# Fitting a nanobody to a betaproteobacterial transporter

The surface this nanobody covers is a set of strands and flanking loops on a transporter protein from Betaproteobacteria. The strands offer methionines, histidines and phenylalanines, while the loops add charged and polar groups.

Target sequence: MSRLIQTSILFVLLTFSAHAEYAEHAKISVQNAWIRPTVPLQKVTGAFMTITSTTAARLVGMTSPVADHVEIHEMLVENDIMKMRAVPSLPLTADKSLELKPGGYHVMLFGLHQQVKAGDSVPLTLIIEDSNKKRTSVTVKAAAKSATAY

Starting nanobody: QVQLQESGGGLVQAGGSLTLSCAVSGLTSSPDGMGWFRQAPGKEREFVAAINGIDGRTYYTDSVKGRFTISRDNAKNTVFLQMNSLKPEDTAVYYCAAGYNLFDGMLPHKEAYSYWGQGTQVTVSS

Co-folded model of the target and the binder:
């Protein structure tokens, strides 16, 4: 009984050991990436995700083959007035999540080449810069969800 | 067909007020977002104000905060821009825009809107 339970715990620990090796190898993890579908003639949309990094880094850009360019934007509400701005980069604090969401930091895709339809899988490539100014790319698939999924 | 028609533009002295209106016709359903943009000579069309058509939240560019108010007549699909304390730098052609499938983060982006008016000139003299 206890050794079979230890075997099950060891299987869980092996999955966490793989996660711990992520931490040792400076890993970027992206969770819950999604993108808003568009209506005809709409050439811009938003994308959202949660990003974690095992080491300090910066999100310095994003690209997608479906758009002419991609920007990271910030939405702030101050004294009931909403402010919007593009940001050139965002810090990724070690082992803390950065949430890209509609009411905060988020991704804007401009110059869409085609309508994004519900059920599409849209590639987004994150450009990450480490503390040594070295850049790497992480590509994820954003699920296109209906307009009501916001 | 969908048509947006701005009115209320004109010449006004600095410190004065104008009310712009935008009548929207030909839509099968109310837009998810409506907004005002402006274009000064030699500049790109820039965001002024928007209203979320679902929850009524409003959004303004910093330079007009406290001076301009966007509002909507829900029964008529008409959006208004009350412009107070006008300055010479407010001189521009003002455009009304309407769109569907918009979240608030898209409201300041001209590319998010599918339908546009022809524009109305606002000139603020010193």

Numbering runs sequentially along each chain, not by an antibody scheme. All structures and binding effects here are computed, and it would take experiments to confirm them.

At the start, the binder's CDR3 makes most of the contacts, while CDR2 and nearby framework residues rest against target Ile81 and Met82. Every edit is to the binder, and each mutant is built on, and compared with, the best design so far.

## CDR3 and the surface around target Arg36 and His106

If you make N101G and G105A, predicted binding goes down. Binder Asn101 hydrogen-bonds to target Arg36, Gln42 and the Pro37 backbone, and lies against Val39. Glycine manages only a backbone bond to Arg36. Binder Ala105 gains contact with target Met75 and His106, but binder Phe103 loses target Met108 and Tyr150, so either edit could be responsible.

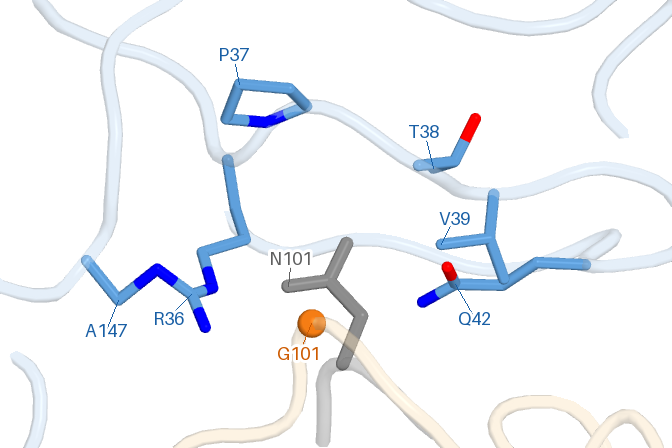
N101G beside target Arg36, Pro37, Val39 and Gln42, with the old side chain gray, the new one orange and target residues blue. Each close-up shows one of several predicted models, with close polar atoms joined by dashes; the text counts only contacts that most of the models share.

For R57Y with L102E, modelled binding deteriorates sharply. Binder Glu102 forms a salt bridge with target Arg36, which leucine only grazed. However, Tyr57 gives up the arginine's contact with target Met82, and binder Asn101 loses hydrogen bonding to target Pro37 and part of its hold on Gln42. The charge pair apparently cannot cover those losses.

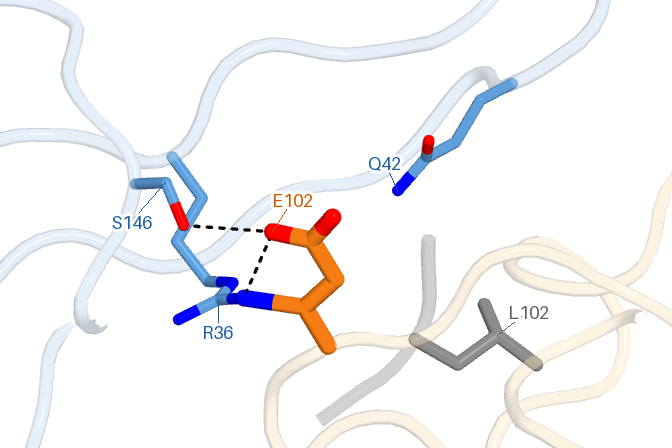
L102E with target Arg36 and Gln42.

Once F103M and S114L are made, the predicted interaction is undermined. Binder Phe103 nestles among target Arg36, Gly46, Phe48, Pro102, His106, Met108 and Tyr150. Methionine keeps only Arg36, Phe48 and His106, suggesting that a flexible chain fills this pocket less well than a ring. Leu114's new contacts with target Leu41 and Gln42 do not rescue the mutant.

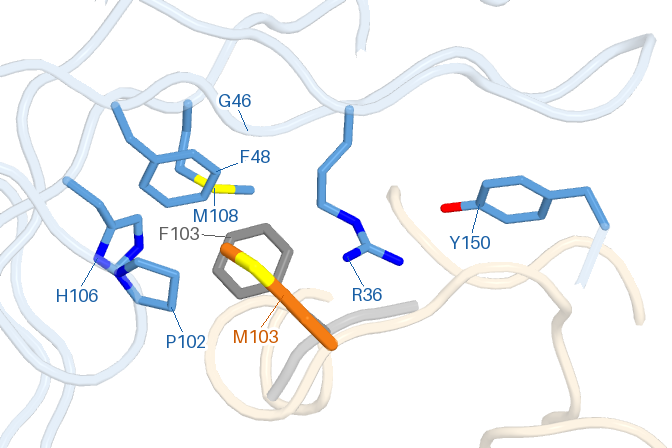
F103M among target Arg36, Phe48, His106 and Met108.

The G105V, A112F mutant is computed to be a far weaker binder than the best design so far. No reliable bound arrangement emerges, so there are no new contacts to read. Binder Gly105 lies close to target Met75, Met84, His106 and Met108, and binder Ala112 to target Gln42 and Val44. Either spot may lack room for more bulk.

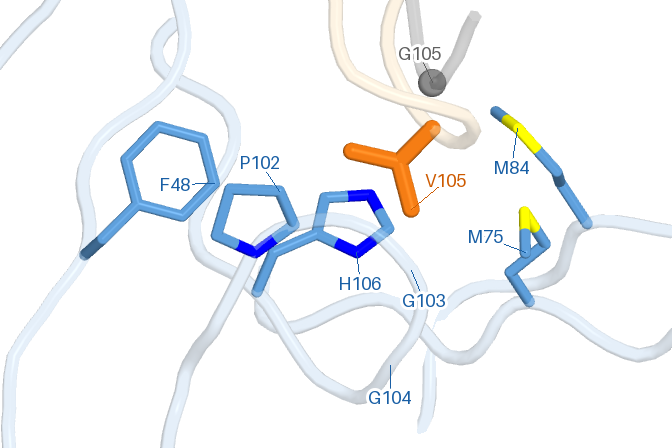
G105V near target Met75, Met84 and His106.

If you make Y59L, Y100W, L102F and G105N, expected binding drops steeply. Leu59 still meets target Met82 and Phe102 remains peripheral, but Trp100 loses the backbone hydrogen bond to target Gln42. Asn105 touches target Met84 and bonds to His106, while binder Phe103 loses target His106, Met108 and Tyr150. A side chain at 105 may gain its contacts at the ring's expense.

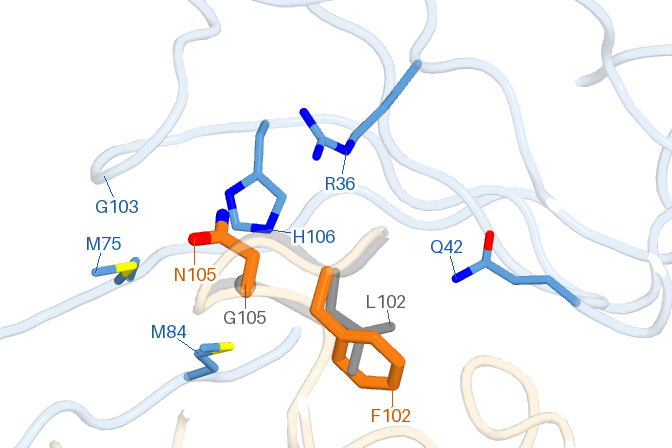
G105N and L102F with target Arg36, Gln42, Met84 and His106.

With D104Y and G105S, predicted binding deteriorates. Binder Tyr104 keeps the aspartate's contact with target Met75 and adds Met82 and Tyr150. Ser105 meets target His106 and makes a backbone hydrogen bond to Tyr150. Yet binder Phe103 again parts from target His106, which may outweigh these additions.

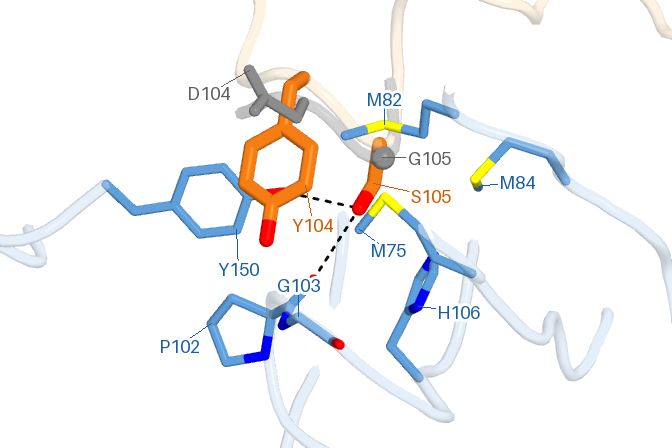
D104Y and G105S with target Met75, Met82, His106 and Tyr150.

## CDR2 and the patch around target Phe110

Once G56K and T58R are made, the modelled interaction is strengthened, and this becomes the best design so far. Binder Lys56, like the glycine before it, finds no lasting partner. Arg58 makes a backbone-to-backbone hydrogen bond with target Met82, which threonine only brushed. The benefit may therefore come from how the CDR2 main chain sits.

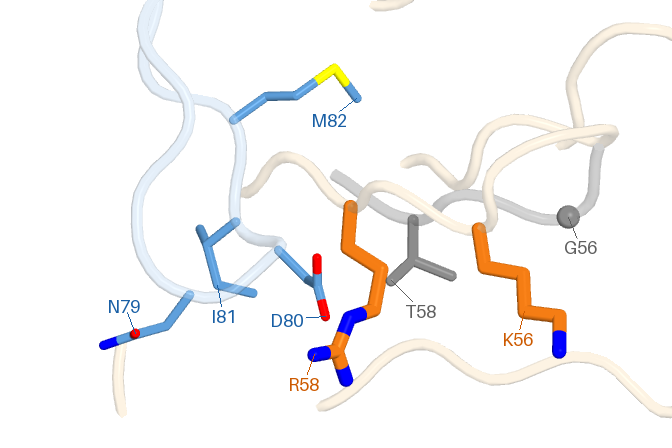
T58R and G56K beside target Asp80, Ile81 and Met82.

The K56G, R58T, H109F, S114R mutant is predicted to bind more strongly than the best design so far. It undoes the previous edits, losing the backbone bond to target Met82, and binder Asn101 also loses its bond to target Arg36. In return, Phe109 reaches target His73, Met108 and Phe110, where histidine met only Phe110, and Arg114 settles against target Leu41. A nonpolar ring plausibly suits the largely hydrophobic patch, though its contribution is not isolated. This mutant is carried forward.

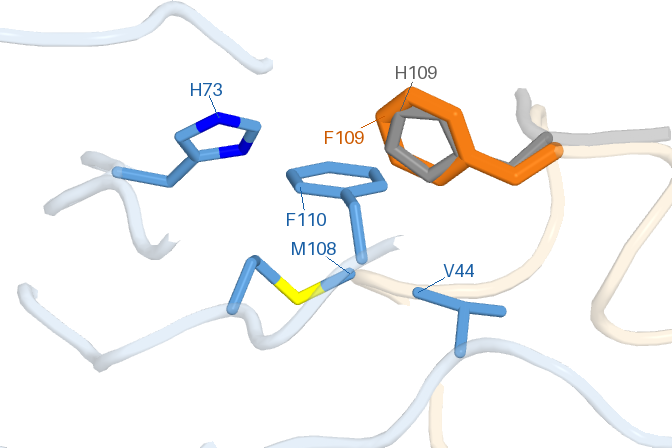
H109F with target His73, Met108 and Phe110.

If you make D55G and G56K, computed binding goes up, and both edits are kept. Neither position had a lasting contact before. Now binder Lys56 lies against target Asp80, Arg57 reaches target Val77, and the Thr58 backbone pairs with those of target Asp80 and Met82. Removing a negative charge and adding a positive one near an aspartate may draw the loop in, and Gly55 may help it bend.

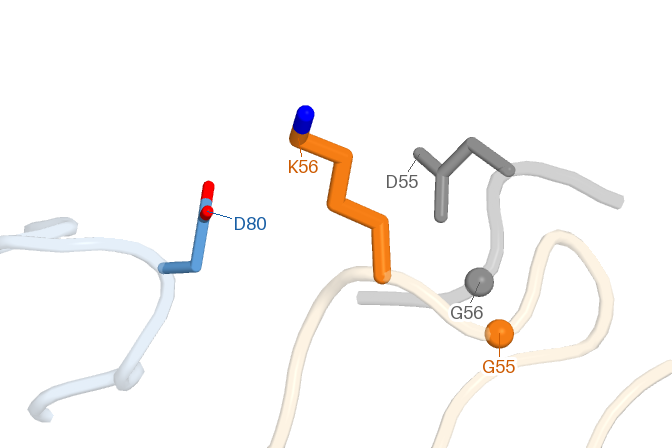
G56K and D55G near target Asp80.

## The central pocket and the edge at target Met82

For Y59A, Y100F, G105L and A112M together, predicted binding deteriorates severely, with no dependable placement on the target. Alanine removes the binder ring that covered target Met82, Lys83 and Met84, and Leu105 may crowd the space left by glycine. Binder Ala112 had a backbone bond to target Gln42, which Tyr100 only skimmed. The effects cannot be separated.

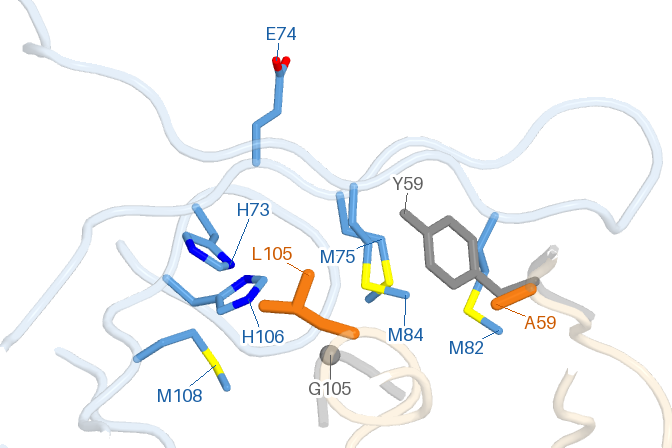
G105L and Y59A laid onto the earlier design's pose, near target Met75, Met82, Met84 and His106.

Once T58V and F103R are made, the computed interaction is badly undermined. The binder shifts, and its Arg103 lies against target Phe110, away from the pocket phenylalanine filled. Position 58 loses its backbone pairing, and binder Lys56, Arg57 and Asp104 lose target Asp80, Val77 and Met75, respectively. A positive charge probably fits poorly in a mostly nonpolar pocket bordered by target Arg36, though valine may contribute too.

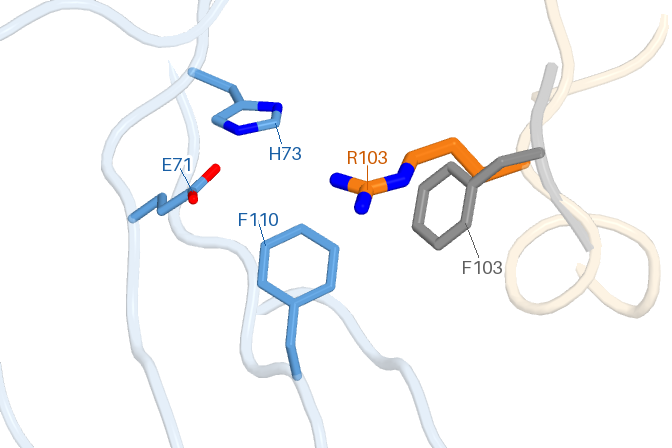
F103R near target Glu71, His73 and Phe110, with the old binder laid onto the mutant's pose.

The T58E, N101H mutant is about equal to the best design so far in predicted binding, and is not kept. Binder Glu58 retains the backbone pairing and adds contact with target Ile81. His101 loses the bond to target Pro37 but still meets Val39 and Gln42. Both positions seem to tolerate some change while their own backbone bonds survive.

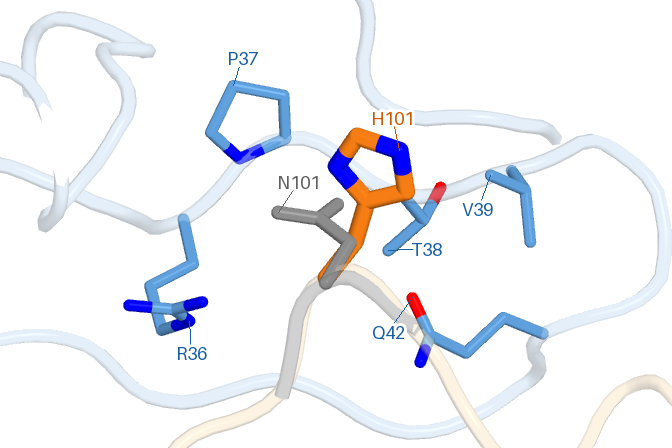
N101H beside target Pro37, Val39 and Gln42.

If you make Y59I and F103K, expected binding falls a long way, and the binder has no convincing position. It loses the ring over target Met82 to Met84 as well as the ring in the pocket. Burying lysine's charge is likely costly, but there are no new contacts to confirm that.

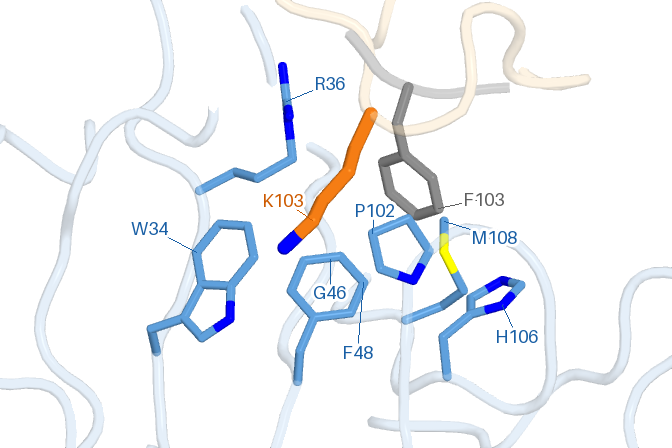
F103K laid onto the earlier design's pose, among target Arg36, Phe48, His106 and Met108.

With F103D and A112V, modelled binding deteriorates greatly, again without a trustworthy complex. Aspartate might seem a partner for target Arg36, but it is short and cannot supply the ring's broad surface against target Phe48 and Met108. Binder Val112 may also disturb the backbone bond to target Gln42.

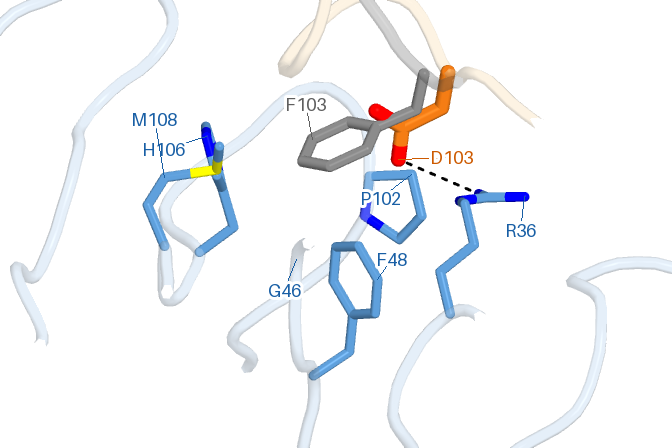
F103D among target Arg36, Phe48, His106 and Met108.

Once K56G and T58R are made, the predicted interaction is roughly preserved, and the best design so far stands. Binder Gly56 hardly reaches target Asp80, but Arg58 keeps the backbone pairing and touches target Ile81, and binder Tyr59 gains a bond to the target's Met84 backbone. Either Lys56 is dispensable or the new contacts offset its loss.

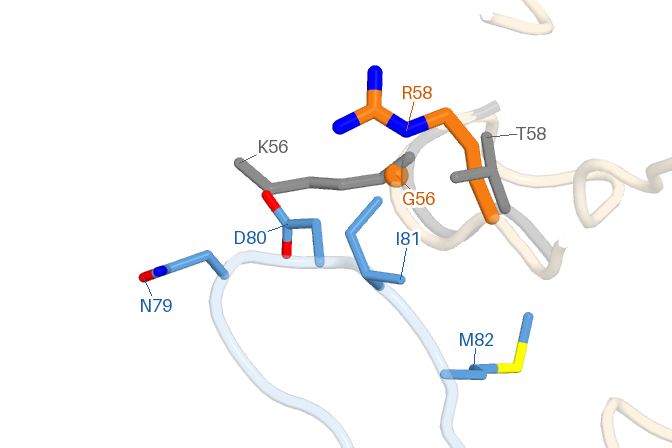
T58R and K56G beside target Asp80, Ile81 and Met82.

The D104P, R114N mutant is a weaker predicted binder than the best design so far. Binder Pro104 keeps target Met75 but trades Met82 for Tyr150, and binder Lys56 loses target Asp80. Position 114 makes only glancing contact in this comparison, before and after. Proline may strain CDR3, but the contacts do not settle the cause.

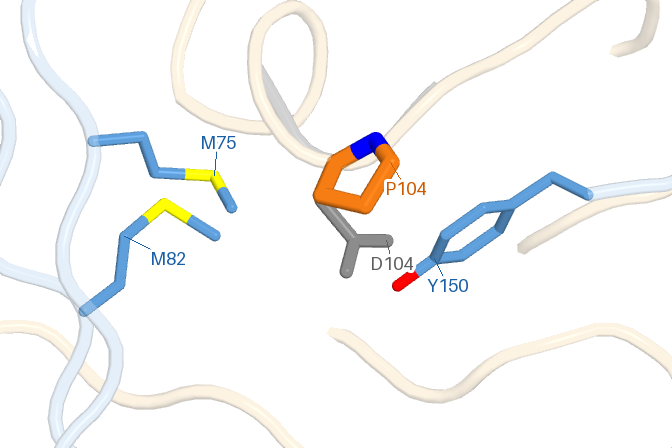
D104P with target Met75, Met82 and Tyr150.

If you make G105S and L107F, computed binding goes down sharply. Binder Ser105 gains contact with target Met84 and a hydrogen bond to His106. Phe107, however, loses the leucine's hold on target Met82, and CDR2 loses both its backbone pairing and the Lys56 contact. Binder Leu107 may help seat that edge, though crowding at 105 is also plausible.

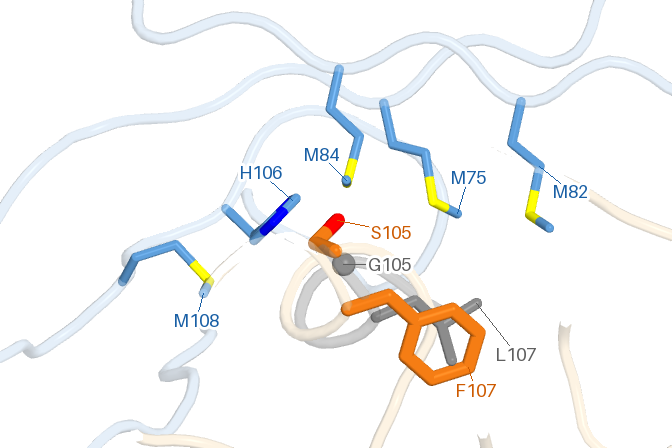
G105S and L107F with target Met75, Met82, Met84 and His106.

## The interface as a whole

The best design overall carries D55G, G56K, H109F and S114R. It is predicted to bind far better than the start, with a confidently modelled interface.

Final sequence: QVQLQESGGGLVQAGGSLTLSCAVSGLTSSPDGMGWFRQAPGKEREFVAAINGIGKRTYYTDSVKGRFTISRDNAKNTVFLQMNSLKPEDTAVYYCAAGYNLFDGMLPFKEAYRYWGQGTQVTVSS

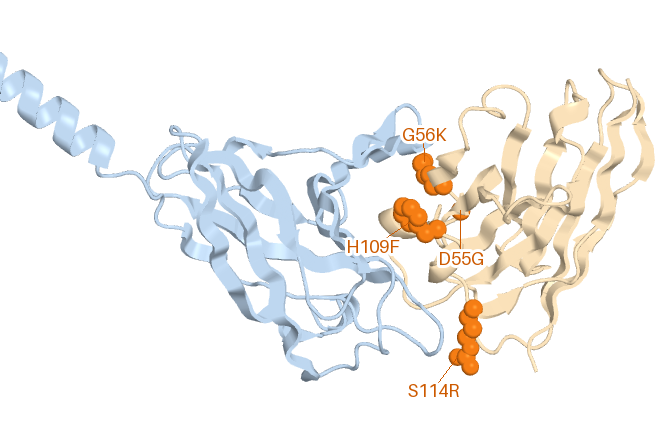
The final complex, with the target pale blue, the binder pale orange and side chains that differ from the start as orange spheres.

The predictions favor an aromatic ring at binder position 103, in the pocket formed around target Phe48, His106 and Met108, and a nonpolar ring at 109 against target Phe110. They also favor glycine at 105. Every mutant that replaces Phe103 or Gly105 fares worse, although each carries other edits too.

On one flank, they favor a CDR2 without the acidic Asp55, with the backbone at 58 paired to target Asp80 and Met82. Threonine, arginine and glutamate all allow that pairing, and binder Tyr59 and Leu107 supply hydrophobic cover for target Met82. On the other flank, asparagine or histidine at 101 maintains contact with target Val39 and Gln42. The predictions argue against charge at 103, bulk at 105, and new contacts that come at the cost of the pocket or the backbone pairing.